The target is a DUF7282 domain-containing protein from Halomonas.

Target sequence: MMLRYSLAAAALTFGLAGTAAAQSLEVSAQSAGDTATVDAVDVDEAAFVVVHESDAEGNIVAPASIGHAAVAAGVETAIRIPLEREVTAGERLFVMLHRDSGEPGVYEFGPGSVDVDPPMIREGKPVVRPVPVQ

Starting minibinder sequence: MKLTKKEAVKVAKKILKENPDISERAFNDAATRILFKNVINSGGGFDDFVEVMKEVYEEYKKVQKKVEKLKKKQ

Predicted complex (target, then binder):
Amino acid sequence: MMLRYSLAAAALTFGLAGTAAAQSLEVSAQSAGDTATVDAVDVDEAAFVVVHESDAEGNIVAPASIGHAAVAAGVETAIRIPLEREVTAGERLFVMLHRDSGEPGVYEFGPGSVDVDPPMIREGKPVVRPVPVQ
Amino acid sequence: MKLTKKEAVKVAKKILKENPDISERAFNDAATRILFKNVINSGGGFDDFVEVMKEVYEEYKKVQKKVEKLKKKQ
């Protein structure tokens, strides 16, 4: 793994906005089971990493979700997210960043409550990754 | 009573009228908070929310270009 510009750009203001201002979410294919894993997040404020299901048409199910984890501002890696049910091979999940805008560390977004901890938006789009369960 | 793109752009215009110097992050947060709730309450889904957010973000960019042009003339 080469860390050529990630470290230098953060120190040297290299046209990546001189800061790691872009938020990122790295997620791989998931193993079957009751836990999701997220490889890395890079956020500039406290946030949640949230696991949403897909419906029968393959579209994301929101505002309901099946698991979440709080993350601090900065880079976090190897994040484990307990799920409220087991997921099985062949399912498709969506991993999304949400803001932590209500009570710190308490995820409050869901059915009937969508104005707290809303999806993080970058350039007019939610920060979300579809991933298969293997 | 699905939220239309035209109605979503009105929300964007109201936000921008109240704070024309709003940062992109603050605009996205304000718009998301209002529009996700309005889309869900009007029977829409997440895909409908994504579609309207694209429209309001284009409105934000248009207004910010106008603001920058006015600053250059002064």

All structures and binding effects described here are computed, and however plausible, none has been measured.

## Variant 1: p.Phe46Tyr

In the starting design, the first parent, Phe46 on helix 3 lies against target Ile60, Ala62, Met96 and Pro126. With p.Phe46Tyr on the binder, predicted binding goes down. No reliable bound arrangement emerges, so the new contacts are unknown. The added hydroxyl may be costly to bury in this nonpolar patch. The parent is retained.

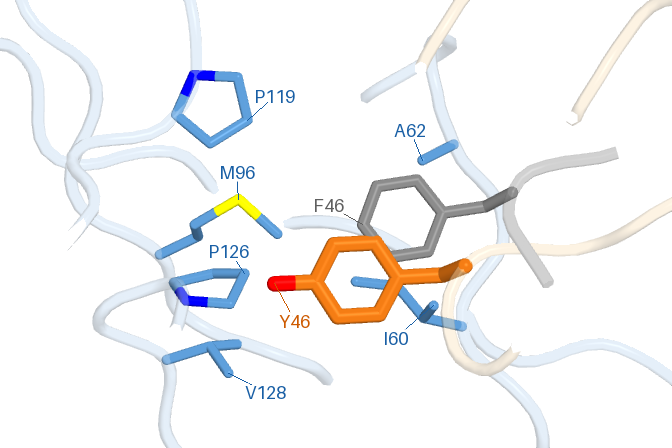
Binder p.Phe46Tyr near target Ile60, Ala62, Met96 and Pro126, with the old side chain gray, the new one orange and target residues blue. Only one of the repeated predictions is pictured each time, with dashes for its possible hydrogen bonds; a bond that most other predictions lack is treated as absent in the text.

## Variant 2: p.Ile40Tyr/p.Leu70Glu

Neither binder Ile40 on helix 2 nor Leu70 on helix 3 touches the target consistently. On this prediction, p.Ile40Tyr/p.Leu70Glu would make binding stronger. Tyr40 reaches target Pro63 and Val114, whereas Glu70 stays out of the interface. The ring plausibly extends the nonpolar contact area, although the two replacements are not tested separately. This variant becomes the parent.

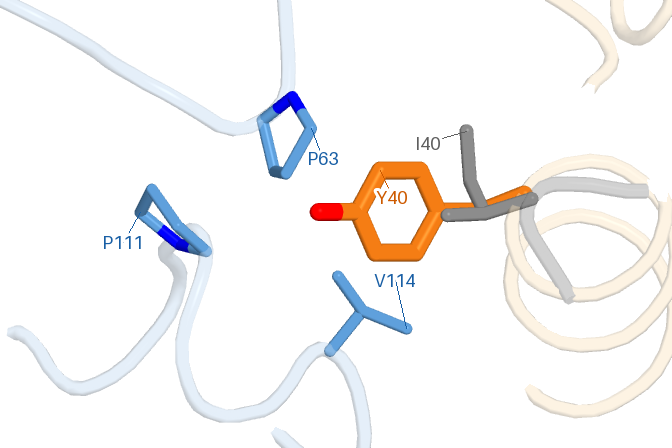
Binder p.Ile40Tyr with target Pro63, Pro111 and Val114.

## Variant 3: p.Tyr57His

Binder Tyr57 on helix 3 rests against the target loop at Glu123 and Gly124. Against the target, p.Tyr57His makes for an essentially unchanged binder in the model. His57 touches the same residues, suggesting that a smaller flat ring covers this loop adequately. The replacement is not carried forward.

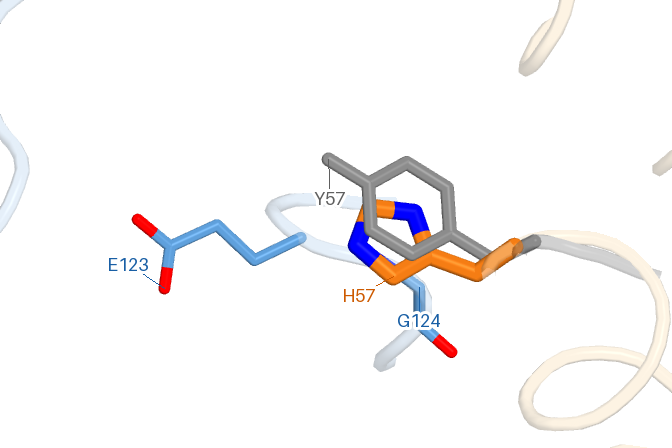
Binder p.Tyr57His beside target Glu123 and Gly124.

## Variant 4: p.Asn28Ser

Binder Asn28 on helix 2 contacts Ile121 in a target strand. Per the model, p.Asn28Ser probably boosts affinity for the target. Ser28 keeps that contact, and binder Glu24 gains a hydrogen bond to the backbone of target Glu123. The smaller side chain may let the helix settle closer, even though binder Arg25 now approaches the like-charged target Arg122. This variant becomes the parent.

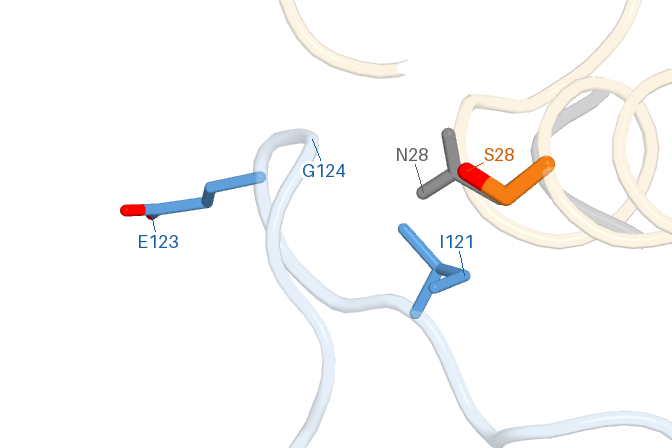
Binder p.Asn28Ser with target Ile121, Glu123 and Gly124.

## Variant 5: p.Asp29Gln

Binder Asp29 on helix 2 lies against target Arg99 and forms a salt bridge with it. With p.Asp29Gln on the binder, predicted binding falls far below the parent's. Gln29 still touches Arg99 but cannot pair with its charge, which probably explains much of the loss. Elsewhere, binder Asp47 loses its hydrogen bond and contact with target Asn59, and binder Arg25 parts from target Arg122. Asp29 is kept.

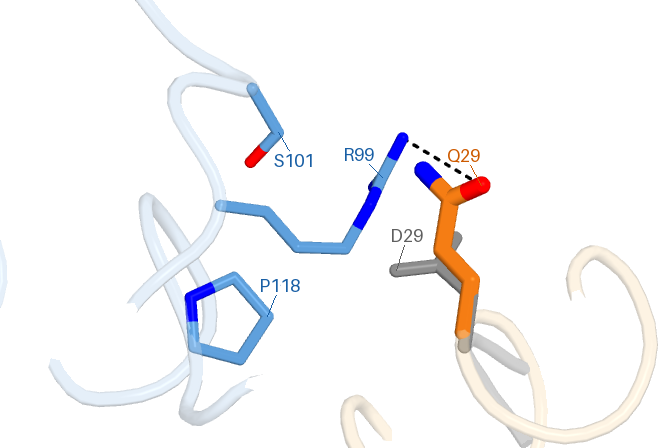
Binder p.Asp29Gln near target Arg99, Ser101 and Pro118.

## Variant 6: p.Arg25Asp/p.Asp29Trp

On binder helix 2, Arg25 forms salt bridges with target Asp44 and Glu45, and Asp29 with target Arg99. On this prediction, p.Arg25Asp/p.Asp29Trp would make binding much weaker. Asp25 pairs with Arg99 but sits near the negative Glu45, while Trp29 meets target Arg99, Ser101 and Pro118. Binder Ser28 and Asp47 lose their target contacts. The new interactions apparently cannot replace the original charge pairing, and the parent stands.

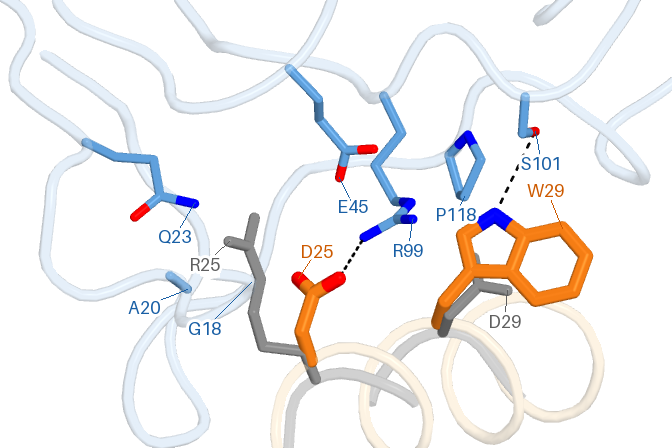
Binder p.Arg25Asp/p.Asp29Trp with target residues including Glu45, Arg99, Ser101 and Pro118.

## Variant 7: p.Phe36Trp/p.Met53Asn

Binder Phe36 on helix 2 contacts target Phe109, Val114 and Pro119, and Met53 on helix 3 contacts target Ile121. Against the target, p.Phe36Trp/p.Met53Asn is predicted to make a far worse binder. Trp36 trades Pro119 for target Ala62 and Pro63, while Asn53 only grazes target Ile121 and Gly124. The hydrogen bonds from binder Glu24 and Asp47 disappear. Crowding at position 36, lost nonpolar contact at 53, or both may be responsible. Neither replacement is kept.

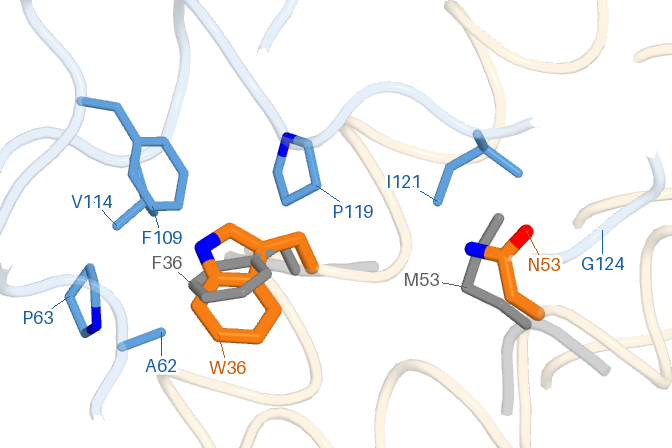
Binder p.Phe36Trp/p.Met53Asn with target residues including Ala62, Pro63, Phe109, Val114 and Ile121.

## Variant 8: p.Ser28Tyr/p.Tyr57Asn

Binder Ser28 touches target Ile121, and binder Tyr57 covers target Glu123 and Gly124. Per the model, p.Ser28Tyr/p.Tyr57Asn probably lowers affinity sharply. The binder cannot be placed with confidence, so no contacts explain the result. Tyrosine may be too large for position 28, and asparagine removes the ring at 57. The parent is retained.

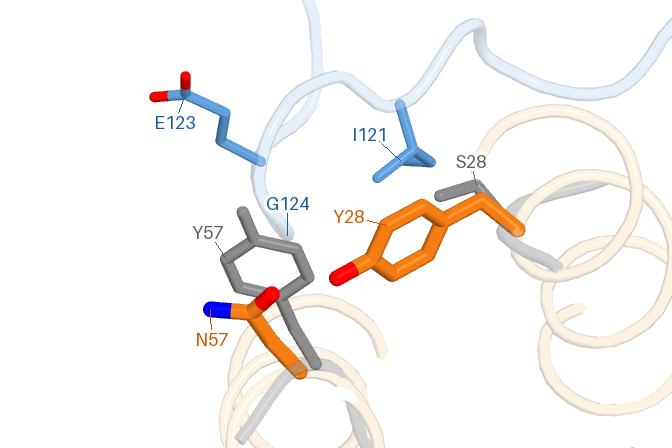
Binder p.Ser28Tyr/p.Tyr57Asn, laid onto the parent's pose, with target Ile121, Glu123 and Gly124.

## Variant 9: p.Ser28Arg/p.Val50Phe

Binder Ser28 adjoins target Ile121, while Val50 on helix 3 sits against target Pro126. With p.Ser28Arg/p.Val50Phe on the binder, computed binding drops steeply relative to the parent. The complex is too uncertain for contacts to be assigned. Both replacements enlarge residues that already meet the target, so crowding at either is conceivable. Neither is carried forward.

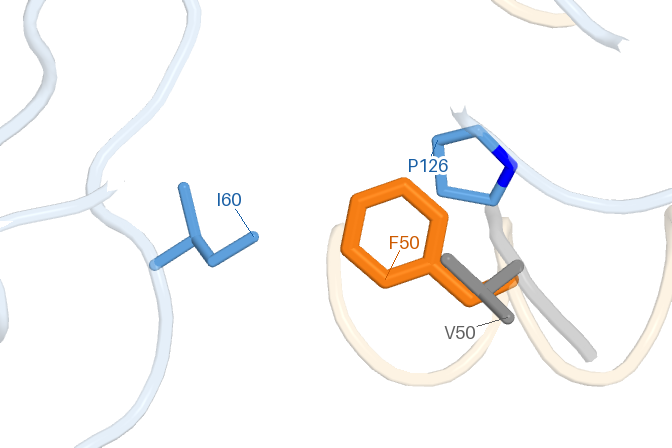
Binder p.Val50Phe, laid onto the parent's pose, with target Ile60 and Pro126.

## Variant 10: p.Ser42Pro/p.Asp47Asn/p.Val52Ile

Binder Asp47 on helix 3 hydrogen-bonds to target Asn59, whereas Ser42 on helix 2 and Val52 on helix 3 have no lasting target contact. On this prediction, p.Ser42Pro/p.Asp47Asn/p.Val52Ile would make binding weaker. None of the new residues engages the target steadily, and binder Thr32 leaves target Ile121. The lost hydrogen bond may matter, or proline may distort helix 2, but the effects cannot be separated. The parent stands.

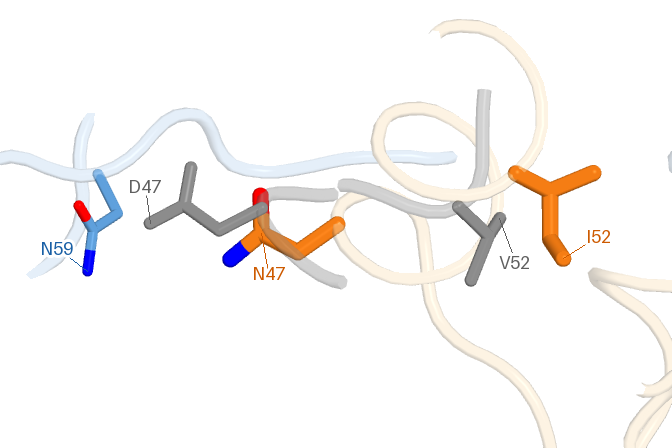
Binder p.Asp47Asn/p.Val52Ile with target Asn59.

## Variant 11: p.Asp29Tyr/p.Tyr57Arg

Binder Asp29 pairs with target Arg99, and binder Tyr57 lies along target Glu123 and Gly124. Against the target, p.Asp29Tyr/p.Tyr57Arg is expected to make a much worse binder. No dependable complex is obtained. As in variant 5, removing the charge at position 29 could suffice, leaving the effect of Arg57 unknown. The parent is retained.

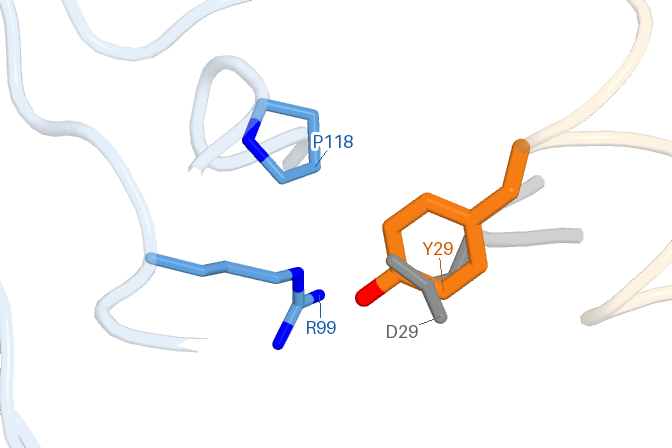
Binder p.Asp29Tyr near target Arg99 and Pro118.

## Variant 12: p.Phe36Leu/p.Asp47Asn

Binder Phe36 meets target Phe109, Val114 and Pro119, and binder Asp47 hydrogen-bonds to target Asn59. Per the model, p.Phe36Leu/p.Asp47Asn probably boosts affinity. Leu36 keeps Phe109 and Val114, Asn47 only brushes target Asn59 and Ile60, and binder Lys37 comes to rest against target Asp115. The contacts do not clearly explain the gain. Leucine may fit more easily, but neither replacement can be credited alone. This variant becomes the parent.

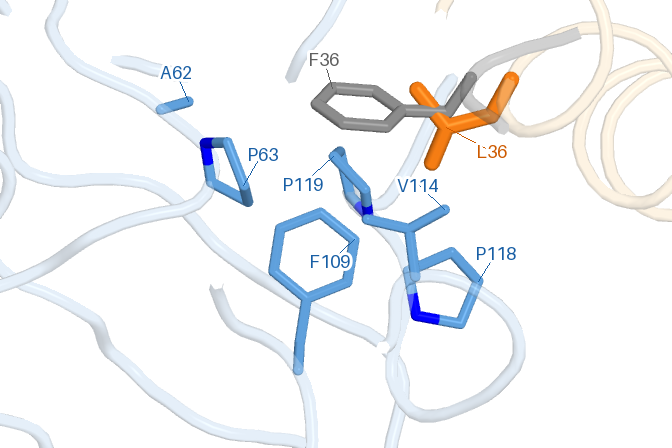
Binder p.Phe36Leu with target residues including Phe109, Val114 and Pro119.

## Variant 13: p.Phe46Tyr/p.Asn47Thr

Binder Phe46 nestles among target Ile60, Ala62, Met96, Pro119 and Pro126, and its neighbor Asn47 lightly touches target Asn59 and Ile60. With p.Phe46Tyr/p.Asn47Thr on the binder, predicted binding is far down on the parent. The binder shifts, Tyr46 loses Pro119, Thr47 makes no stable contact, and binder Lys37 loses its salt bridge with target Asp115. Together with variant 1, this suggests that the patch accepts a hydroxyl poorly. Neither replacement is kept.

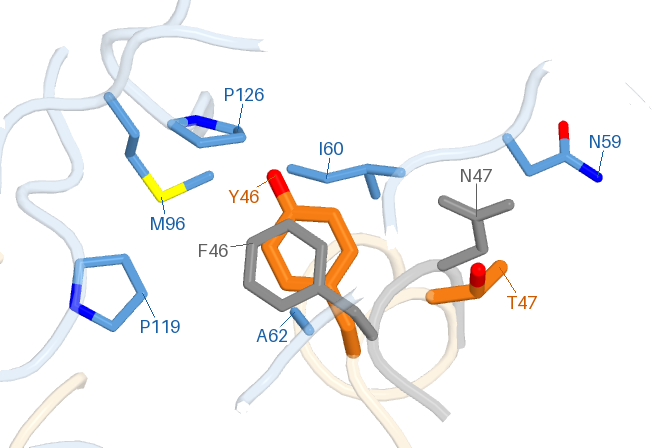
Binder p.Phe46Tyr/p.Asn47Thr with target Asn59, Ile60, Ala62, Met96, Pro119 and Pro126.

## Variant 14: p.Phe46Asn

Binder Phe46 occupies the nonpolar patch around target Ile60, Met96 and Pro126. On this prediction, p.Phe46Asn would make binding much weaker. The model finds no convincing placement for the binder. A short polar amide presumably cannot cover the surface that the phenyl ring buries. Phe46 is kept.

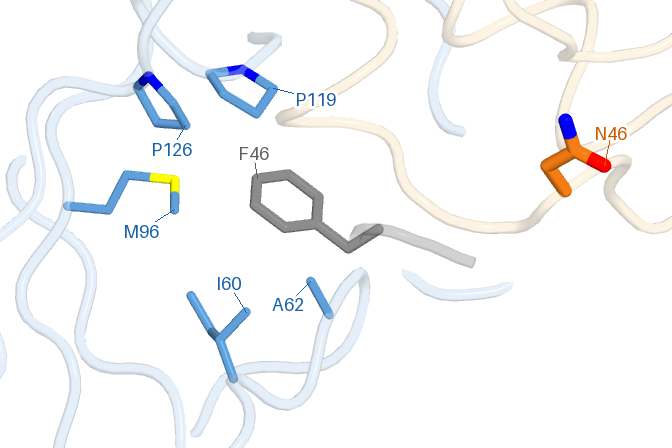
Binder p.Phe46Asn, laid onto the parent's pose, with target Ile60, Ala62, Met96, Pro119 and Pro126.

## Variant 15: p.Tyr40Arg

Binder Tyr40 leans on target Pro63 and Val114. Against the target, p.Tyr40Arg makes for a binder of about the same predicted strength. Arg40 keeps Val114, gives up Pro63 and hydrogen-bonds to the backbone of target Pro111. Binder Phe46 loses target Ile60, and binder Lys37 no longer rests against target Asp115. The new bond may offset these losses, suggesting that another long side chain can serve here. The parent keeps Tyr40.

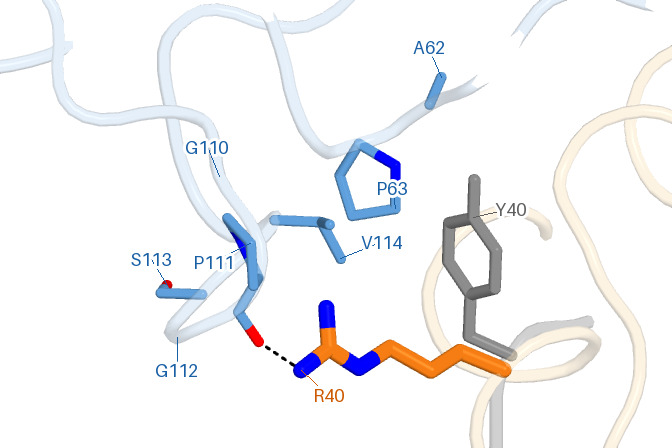
Binder p.Tyr40Arg with target residues including Pro63, Pro111 and Val114.

## Variant 16: p.Arg25Gln/p.Leu36Phe

Binder Arg25 forms a salt bridge with target Asp44 and lies near target Arg122, while binder Leu36 contacts target Phe109 and Val114. Per the model, p.Arg25Gln/p.Leu36Phe probably lowers affinity greatly. The binder moves, Gln25 offers Asp44 only a hydrogen bond, and Phe36 adds target Ala62 and Pro63. Losing the salt bridge, restoring bulk at position 36, or both may outweigh the relief of repulsion from Arg122. The parent stands.

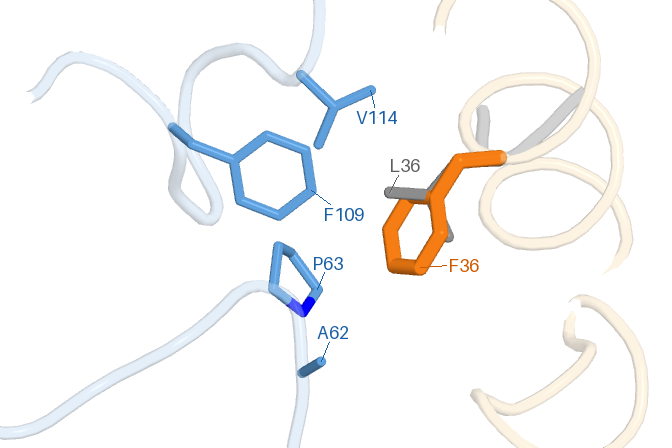
Binder p.Leu36Phe, with the parent laid onto the new pose, near target Ala62, Pro63, Phe109 and Val114.

## Variant 17: p.Met1Gln/p.Lys54Ala/p.Tyr57Phe

Binder Met1, in a loop, has no persistent target contact. On helix 3, Lys54 skims target Gly124, and Tyr57 covers target Glu123 and Gly124. With p.Met1Gln/p.Lys54Ala/p.Tyr57Phe on the binder, predicted binding goes up. Contacts at these positions are unchanged and binder Lys37 sits less closely against target Asp115, so the contacts leave the gain unexplained. Alanine may stabilize the helix, or phenylalanine may shed water more easily. This variant becomes the parent.

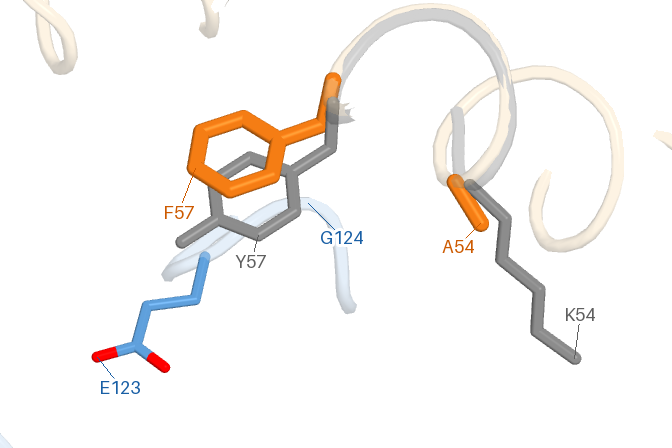
Binder p.Lys54Ala/p.Tyr57Phe beside target Glu123 and Gly124.

## Variant 18: p.Ser28Asp/p.Tyr40Ala

Binder Ser28 touches target Ile121. Binder Tyr40 contacts target Pro63 and Val114 and, in this parent, hydrogen-bonds to the backbone of target Ala62. On this prediction, p.Ser28Asp/p.Tyr40Ala would make binding much weaker. Ala40 loses its hold on the target, and although Asp28 keeps Ile121, binder Glu24 loses its bond to target Glu123. Truncating position 40 and placing a negative charge near Glu123 may both contribute. The parent is retained.

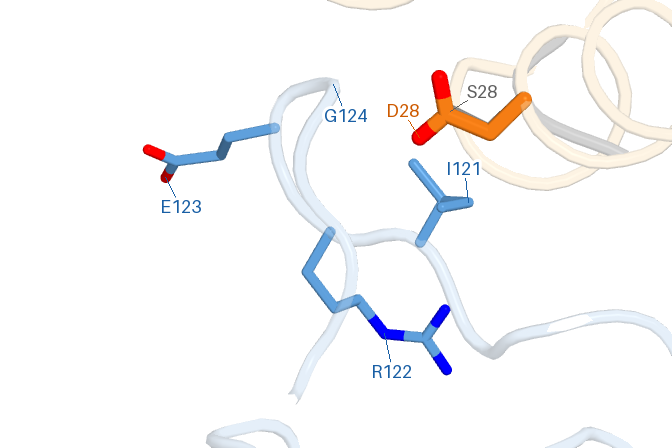
Binder p.Ser28Asp with target Ile121, Arg122, Glu123 and Gly124.

## Final design and target preferences

Variant 17 is the best design overall, with a confidently modelled interface and far better predicted binding than the start. It carries p.Met1Gln/p.Asn28Ser/p.Phe36Leu/p.Ile40Tyr/p.Asp47Asn/p.Lys54Ala/p.Tyr57Phe/p.Leu70Glu.

Final sequence: QKLTKKEAVKVAKKILKENPDISERAFSDAATRILLKNVYNSGGGFNDFVEVMAEVFEEYKKVQKKVEKEKKKQ

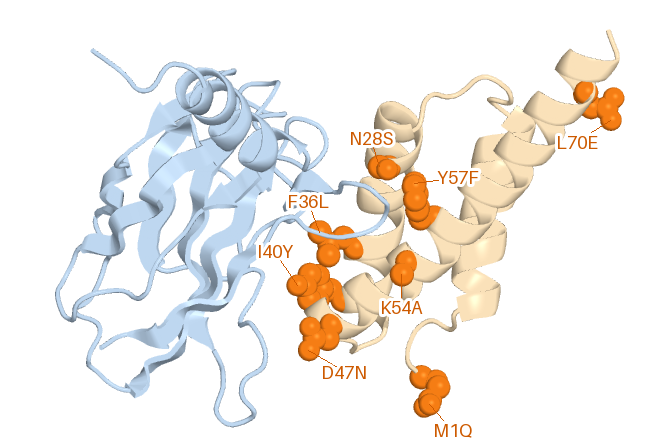
The whole final complex, with the target pale blue, the binder pale orange and side chains that differ from the start as orange spheres.

Single replacements give the firmest guidance. The predictions favor phenylalanine at binder position 46 for the nonpolar patch around target Met96, aspartate at 29 to pair with target Arg99, and a small residue, serine, at 28 beside target Ile121.

With less certainty, they favor arginine at binder position 25 facing target Asp44 and Glu45, leucine at 36 against target Phe109 and Val114, a long side chain such as tyrosine or arginine at 40, and a ring at 57 over target Glu123 and Gly124. Binder Glu24, Lys37 and Asn47 add polar links in the final model, and Thr32, Phe49 and Val50 meet target Pro118, Ile121 and Pro126, respectively.

The predictions disfavor polar groups at binder position 46 and loss of the negative charge at 29. Judging from combined replacements only, they also argue against bulk or charge at 28, loss of the positive charge at 25, large aromatics at 36 and truncation at 40.